The target is a MarR-family transcriptional regulator from the Terrabacteria group.

Target sequence: MDLFDQQKDIFGKVFLLANKLQIIGDAHLKEHDITIKQWFLITVISHFDDSPMITEVASMMGSSRQNVKQLANKLQDRGFVTIEKDRQDSRILRLKLTTKNEVFWSETAEKDRDFILTLFKGLSIDEITHMYSGINKVLEQIDYIEKN

Starting antibody Fv, with heavy (HC) and light (LC) chains each numbered sequentially: VH: QVQLLESGGKLVKPGGSLRLSCAASGFTLINKKLIWIRQAPGKGLEWISYIFGGKVSLIYADSLMGRFTISRDNAKNSLYLQMNSLRTEDTAVYYCARGVHLGFLKTLTNSNKSHWGQGTLVTVSS VL: DIVMTQSPLSLPVTPGEPASISCRSSQSVLDKYGVNYLEWYLQKPGQSPQLLIYLASNRDSGVPDRFSGSGSGTDFTLKISRVEAEDAGVYYCMQTLKEPYTFGGGTKVEIK

Predicted starting complex, target first:
């Protein structure tokens, strides 16, 4: 298989990998009654210092504002997130985590680590390192394409 | 901009009590590791306690046994250290800090940076 | 308690030269997932401590790449590839695997 065939195959397999990860991720989180996409939203919000704007979260997730708002509404119904108006500009919506997240993370931390270790069990250190580097470089190239 | 500002340090007689406050701005306290550390004059750093996830560390150095209590008020965005039965060896600069907390996807954000306050001086002498 | 021992206690360094600081723990700070819970801090004169390295080898945001951390288990090293005047201060290691968290005694780096 030549290099171009490998590039095409990787391109297609990224979509397959994303779909399969959603299936097993949703199963992993089922007992907490949240989906892997809802988990991803909580994870992204938790990495901001302060309550981020929906637009900031959408950019970080590679998702639309509309999709982020739909996920946030479901998480608000479940008590994980509150959607609040900005204090200075009421047209801006901000996402704030609740203390339910702290309970959730404490209950799932070990299981989540075990899930990741299992997922990558068949890879050597070199394979993980090269995969990490390659994915980051492709993401950087995508950012370049979007600006040009 | 992330800031931590300690207050309440003063001169106290041995056996006295004092509550230190730490006001946080530019970040929310939820999902953050919040820490008290002290440094006696001319000495190294000593960890006191931390709070994360509503959980309080109750493991203190023997010299602090049952005398100090950490707490957090999310509504006021503030951290506290209650100090009782103070001794001359408790004389120190007391720092509050946001410690390192690595979320699951650490490379997607810039919020994993540690921050320390400027400290507040507690002097325990007669 | 896990005792953290640093060496040397004092380290005079000529500007532009490398520096190396050792930190040894009385017990392994490596968890069952292969993560080393070891941090390095710098306290510049008259300032609060600042984080340099977390989880043994990761630079905190904004820390220059002349700082590097290495080691595993009980033996850790902080290296400065080319020391600058602003690097003067006291360096501390700290373990965060087991409570009570403990600091090393510090290493004073002087720029000469």

All structures and binding effects described here come from computation, not experiment.

Q: The starting design is the first reference. In CDR-L1, LC Y33 rests against target R113 and L117 and hydrogen-bonds to D114. What does LC Y33L do?

A: The variant is a poorer predicted binder. Leucine keeps only the L117 contact. The bonds from LC K32 to target E110 and from LC Y37 to R113 also go, although HC K32 gains one to the target's F48 backbone. Tyrosine probably suits this helix by offering both a broad ring and a hydroxyl.

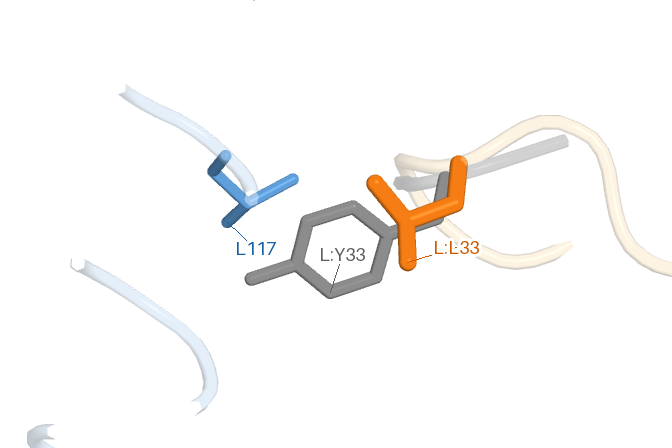
LC Y33L near target L117, with the old binder overlaid on the new pose (old side chain gray, new orange, target blue). Dashes in these pictures mark polar contacts in a single prediction; only those that persist from model to model count as bonds in the text.

Q: What if the same tyrosine becomes a small amide, in LC Y33N?

A: The predicted effect is strongly negative, and no reliable binding pose emerges. Asparagine can hydrogen-bond, but likely lacks the reach and the nonpolar surface that leucine partly preserves.

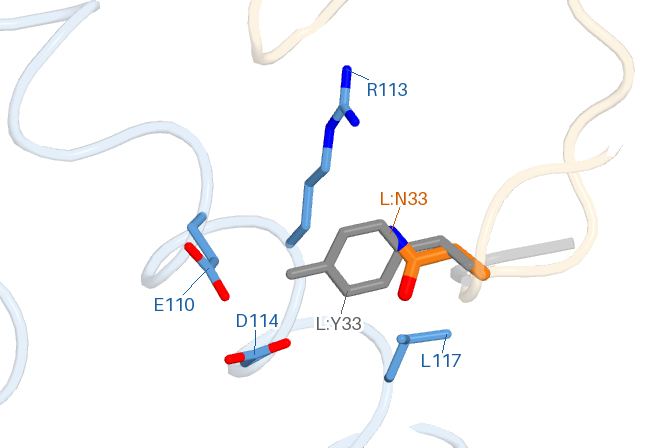
LC Y33N overlaid on the reference pose, with target E110, R113, D114 and L117.

Q: HC G54 in CDR-H2 grazes target E102, and LC Y37 in CDR-L1 hydrogen-bonds to R113. How does HC G54D + LC Y37W fare?

A: Predicted binding is about the same, and the reference stays. The aspartate finds no lasting partner, the tryptophan only brushes R113, and HC T109 gains contact with target M60. The tyrosine's hydrogen bond appears dispensable.

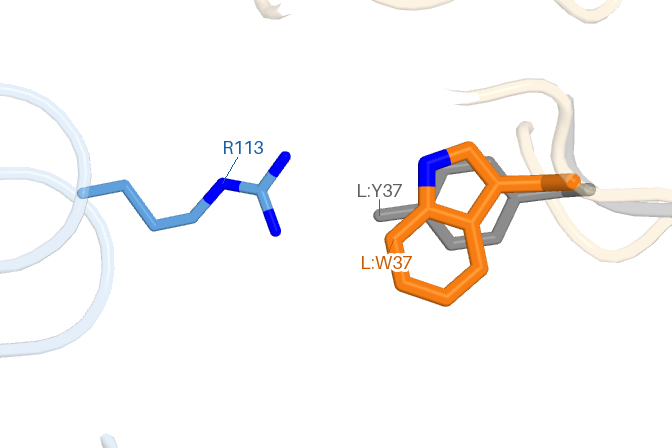
LC Y37W beside target R113.

Q: HC F104 in CDR-H3 lies against target W39 and I116, while LC K32 in CDR-L1 forms a salt bridge with E110. What follows from HC F104P + LC K32S?

A: This is a poorer predicted binder. Proline touches W39 and T43 but not I116, and serine leaves E110 unpaired. New contacts with target S46, F48 and M60 apparently do not compensate. Either edit could be responsible.

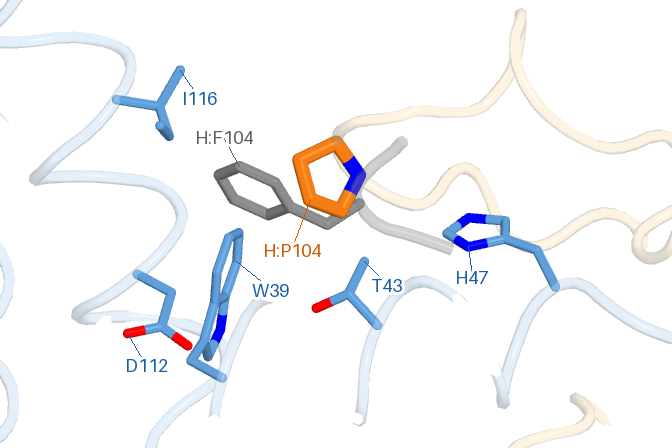
HC F104P among target W39, T43, H47, D112 and I116.

Q: HC L29 in CDR-H1 and HC T107 in CDR-H3 only skim target E102 and Y132, respectively. What about HC L29Q + HC T107S?

A: The predicted effect is neutral, so neither edit is kept. Both new residues remain marginal to the interface, which may explain the tolerance. Contacts gained elsewhere, with target S46, H47 and L97, bring no clear benefit.

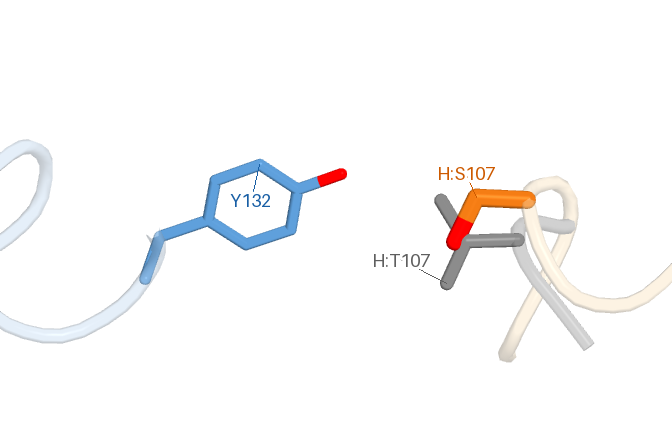
HC T107S near target Y132.

Q: HC L105 in CDR-H3 sits against target F40 and T43, and its backbone bonds to H47. LC Y33 meets R113, D114 and L117. How does HC L105E + LC Y33R compare?

A: It is a much poorer predicted binder, with no dependable pose. Glutamate would bring charge onto a largely nonpolar patch, and arginine would sit near the like-charged target R113. Both are plausible causes.

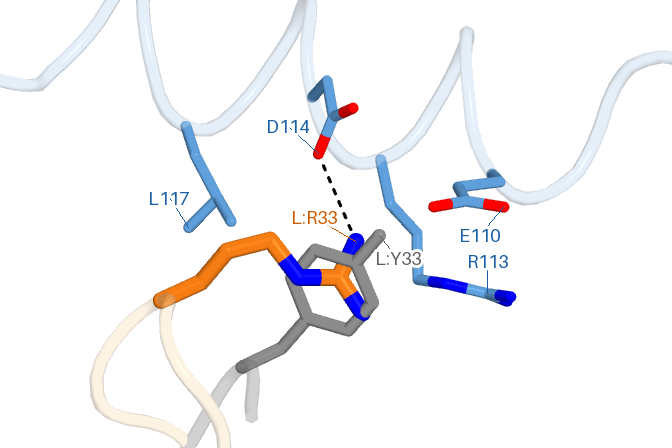
LC Y33R with target E110, R113, D114 and L117.

Q: HC I30 in CDR-H1 nestles against target L97, T98, T99 and E102. HC T109 in CDR-H3 touches and hydrogen-bonds to H47. What comes of HC I30K + HC T109Y?

A: The predicted effect is heavily negative, and the antibody cannot be placed with confidence. Lysine may fit poorly into the isoleucine's niche, or tyrosine may crowd H47.

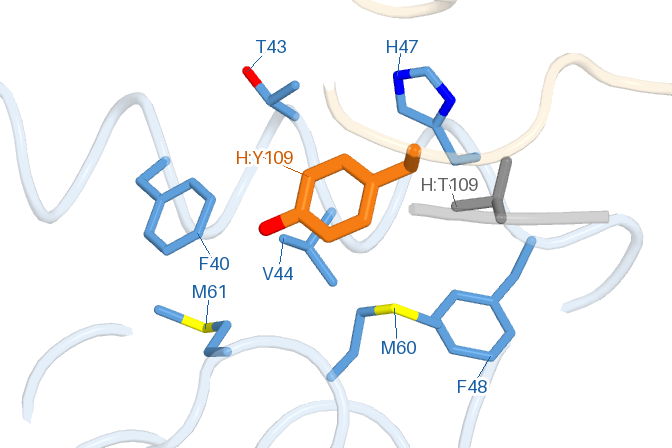
HC T109Y overlaid on the reference pose, near target F40, V44, H47 and M60.

Q: HC K32 in CDR-H1 lightly touches target F48 and D49, and HC F104 meets W39 and I116. What is the effect of HC K32E + HC F104V?

A: The result is a far poorer predicted binder without a trustworthy pose. Glutamate could be repelled by the target's acidic D49–D50 loop, and valine is probably too short to bridge W39 and I116.

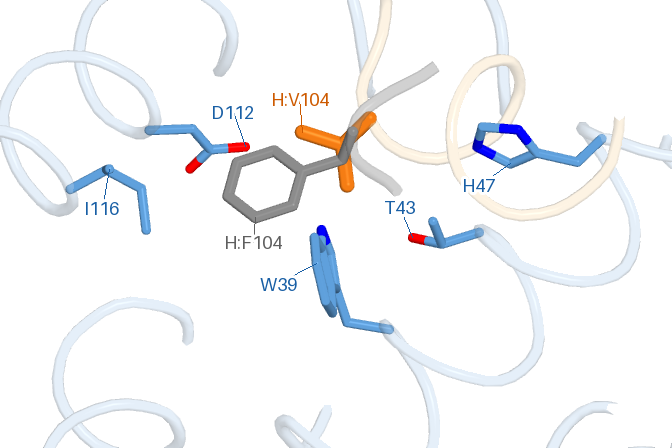
HC F104V overlaid on the reference pose, with target W39, T43, H47, D112 and I116.

Q: HC T28 in CDR-H1 makes a backbone-to-backbone hydrogen bond with target D49 and touches D50. HC R98 in CDR-H3 forms a salt bridge with D49. How does HC T28K + HC R98G do?

A: Its predicted effect is sharply negative, and no convincing pose is found. Losing the arginine's salt bridge is a likely cause, and a lysine nearby does not rescue the design. That lysine could also be harmful itself.

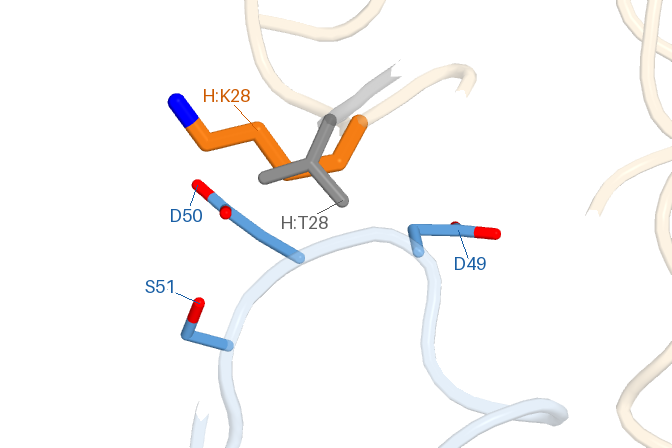
HC T28K beside target D49, D50 and S51.

Q: What happens with HC F104A + LC K32L, which replaces the ring against target W39 and I116 and the lysine paired with E110?

A: This variant is a much poorer predicted binder, again with an unresolved pose. Alanine would leave the nonpolar patch mostly uncovered, and leucine cannot form a salt bridge. The two losses cannot be weighed separately.

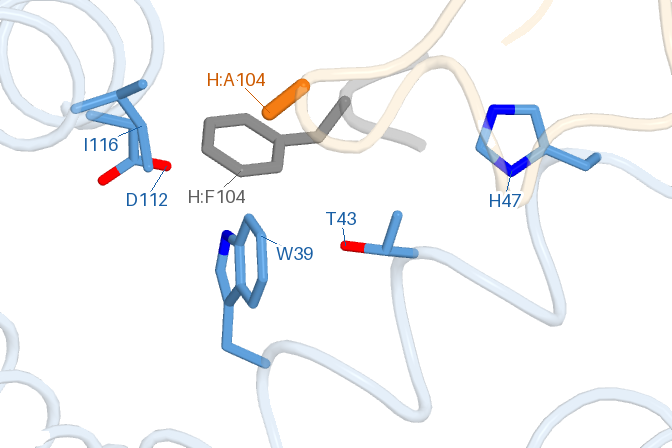
HC F104A among target W39, T43, H47, D112 and I116.

Q: HC H101 in CDR-H3 has no consistent contact with the target. What does HC H101N do?

A: The predicted effect is positive, and this variant becomes the reference. Asparagine hydrogen-bonds to the target's S46 backbone and to H47, against which it also rests. Around it, the HC F104 backbone bonds to H47, HC L108 reaches target V44 and HC T109 reaches M60. The compact amide seems to fit this helix end better than histidine, helping the whole loop settle.

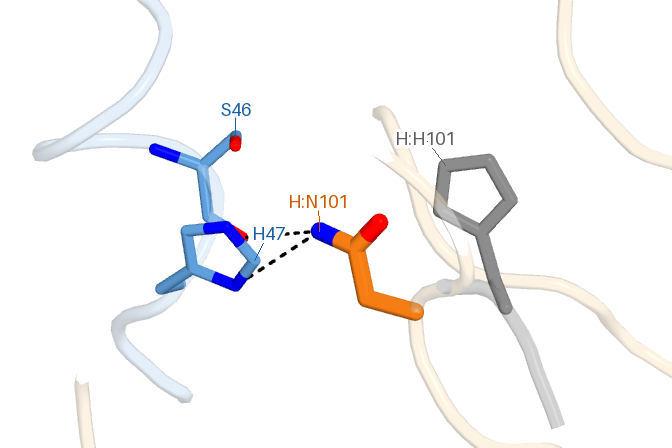
HC H101N with target S46 and H47.

Q: HC G54 grazes target E102, and HC S111 in CDR-H3 now hydrogen-bonds to the target's H47 backbone. How does HC G54V + HC S111N compare?

A: It is a better predicted binder, and both edits enter the reference. Valine settles against target V103, while asparagine only brushes H47 and D49, and HC K32 loses its hold on D49. The new nonpolar contact, which aspartate did not make, is a plausible source of the gain, though neither edit is tested alone.

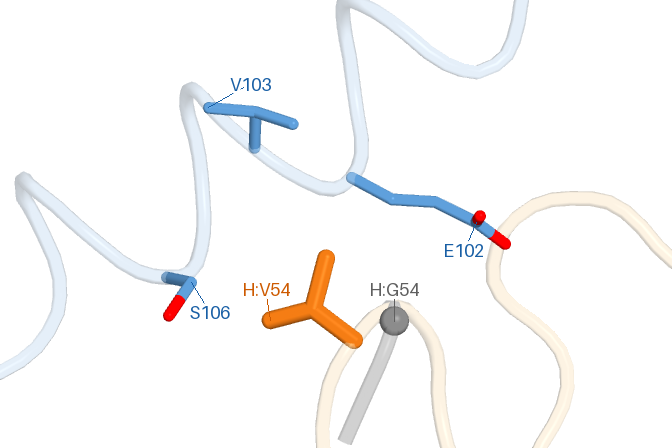
HC G54V beside target E102, V103 and S106.

Q: HC R98 still pairs with target D49, whereas LC Y37 now has no regular partner. What results from HC R98I + LC Y37Q?

A: The predicted effect is strongly negative. Neither new residue holds onto the target, and HC V54 loses V103. Since LC Y37 was already idle, and the variant containing HC R98G also fares badly, the missing salt bridge is the likelier cause.

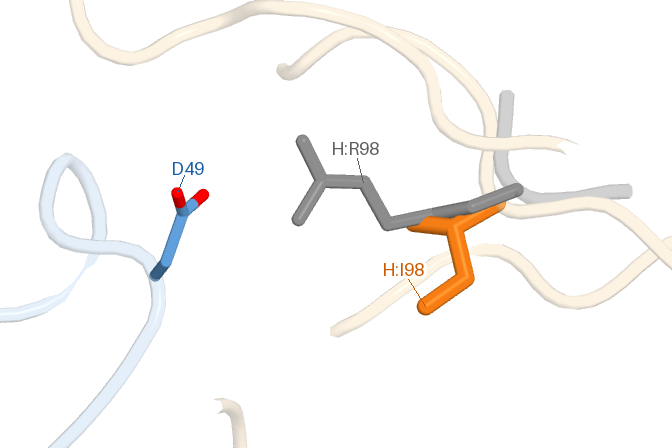
HC R98I near target D49.

Q: Neither HC F52 in CDR-H2 nor LC V35 in CDR-L1 makes persistent contact with the target. What about HC F52Q + LC V35T?

A: This is a better predicted binder and takes over as the reference. Both new residues also stay off the target, while HC N31 gains side contact with target E102. The contacts do little to explain the gain, which may be indirect.

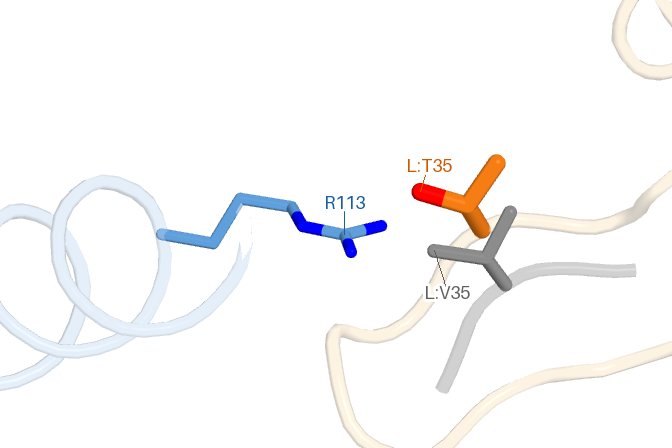
LC V35T with target R113.

Q: HC N31 in CDR-H1 bonds through its backbone to target E102 and lies against E102 and W105. What does HC N31Q change?

A: Predicted binding is essentially unchanged, and asparagine stays. Glutamine makes the same contacts, probably because a backbone bond gains nothing from a longer side chain.

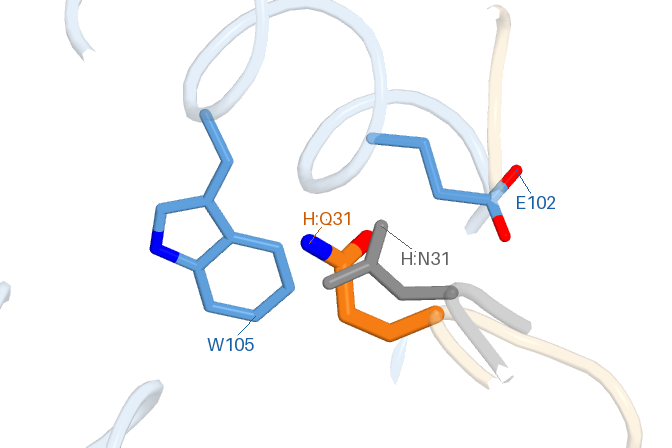
HC N31Q with target E102 and W105.

Q: HC F104 now touches target W39, D112 and I116, with a backbone bond to H47. HC N111 skims H47 and D49. How does HC F104T + HC N111K fare?

A: The variant is a poorer predicted binder. Threonine keeps W39 and the backbone bond but loses D112 and I116, while lysine leans on D49. HC N101 and HC L105 lose their bonds to H47, and HC L108 leaves V44. A smaller residue at HC 104 may loosen the loop, although the lysine could contribute.

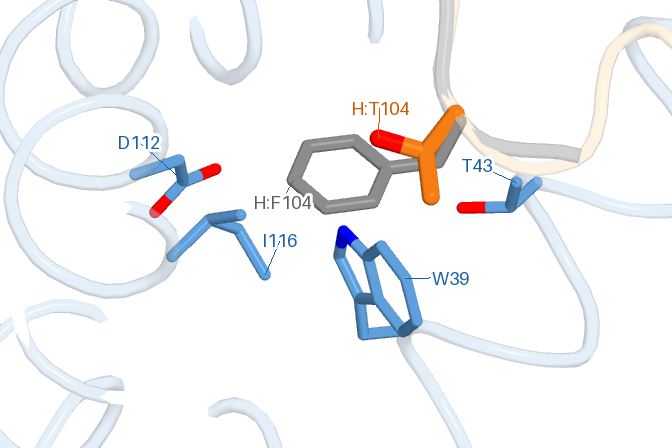
HC F104T among target W39, T43, D112 and I116.

Q: HC K106 in CDR-H3 makes only glancing contact with target H47. What is the effect of HC K106G?

A: The predicted effect is negative. Glycine remains peripheral, but HC L108 loses target V44 and HC N31 loses its side contact with E102. Bonds gained from HC N101 to target S46 and from LC D31 to R113 seem not to compensate. Glycine may make the loop too flexible.

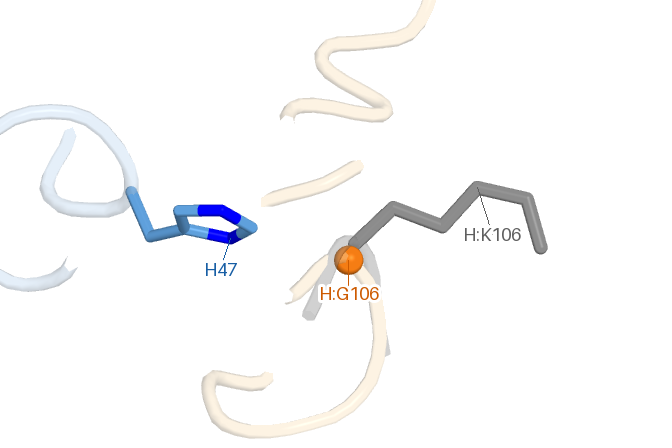
HC K106G near target H47.

The best design overall carries HC F52Q + HC G54V + HC H101N + HC S111N + LC V35T. It is a far better predicted binder than the start, with a confidently modelled interface.

Final sequence: VH: QVQLLESGGKLVKPGGSLRLSCAASGFTLINKKLIWIRQAPGKGLEWISYIQGVKVSLIYADSLMGRFTISRDNAKNSLYLQMNSLRTEDTAVYYCARGVNLGFLKTLTNNNKSHWGQGTLVTVSS VL: DIVMTQSPLSLPVTPGEPASISCRSSQSVLDKYGTNYLEWYLQKPGQSPQLLIYLASNRDSGVPDRFSGSGSGTDFTLKISRVEAEDAGVYYCMQTLKEPYTFGGGTKVEIK

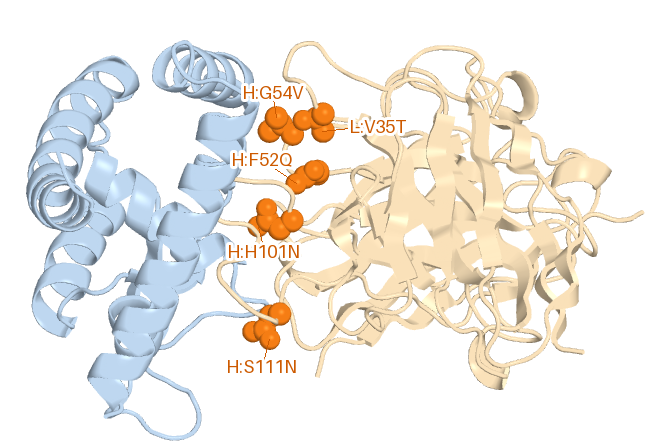
The final complex, with the target pale blue, the binder pale orange and side chains that differ from the start as orange spheres.

The predictions favor a CDR-H3 that surrounds target H47 with hydrogen bonds, from a small amide at HC 101 and from the loop's backbone. Nonpolar side chains lie alongside: HC F104 on target W39 and I116, HC L105 on F40, and HC L108 on V44 and M60. The target's acidic loop appears to want arginine at HC 98 for D49, backed by the HC T28 backbone.

Target E102 is held by framework HC R72 and the HC N31 backbone, with aliphatic HC I30 and HC V54 covering the neighboring T98, T99 and V103. On the light chain, the predictions favor tyrosine at LC 33 for target R113, D114 and L117, and lysine at LC 32 for E110.

Single edits argue against leucine or asparagine at LC 33 and glycine at HC 106. Paired edits, where blame is less certain, argue against shrinking HC F104, removing HC R98 or LC K32, putting charge at HC 30 or HC 105, adding bulk at HC 109, and placing an acid at HC 32 beside target D49.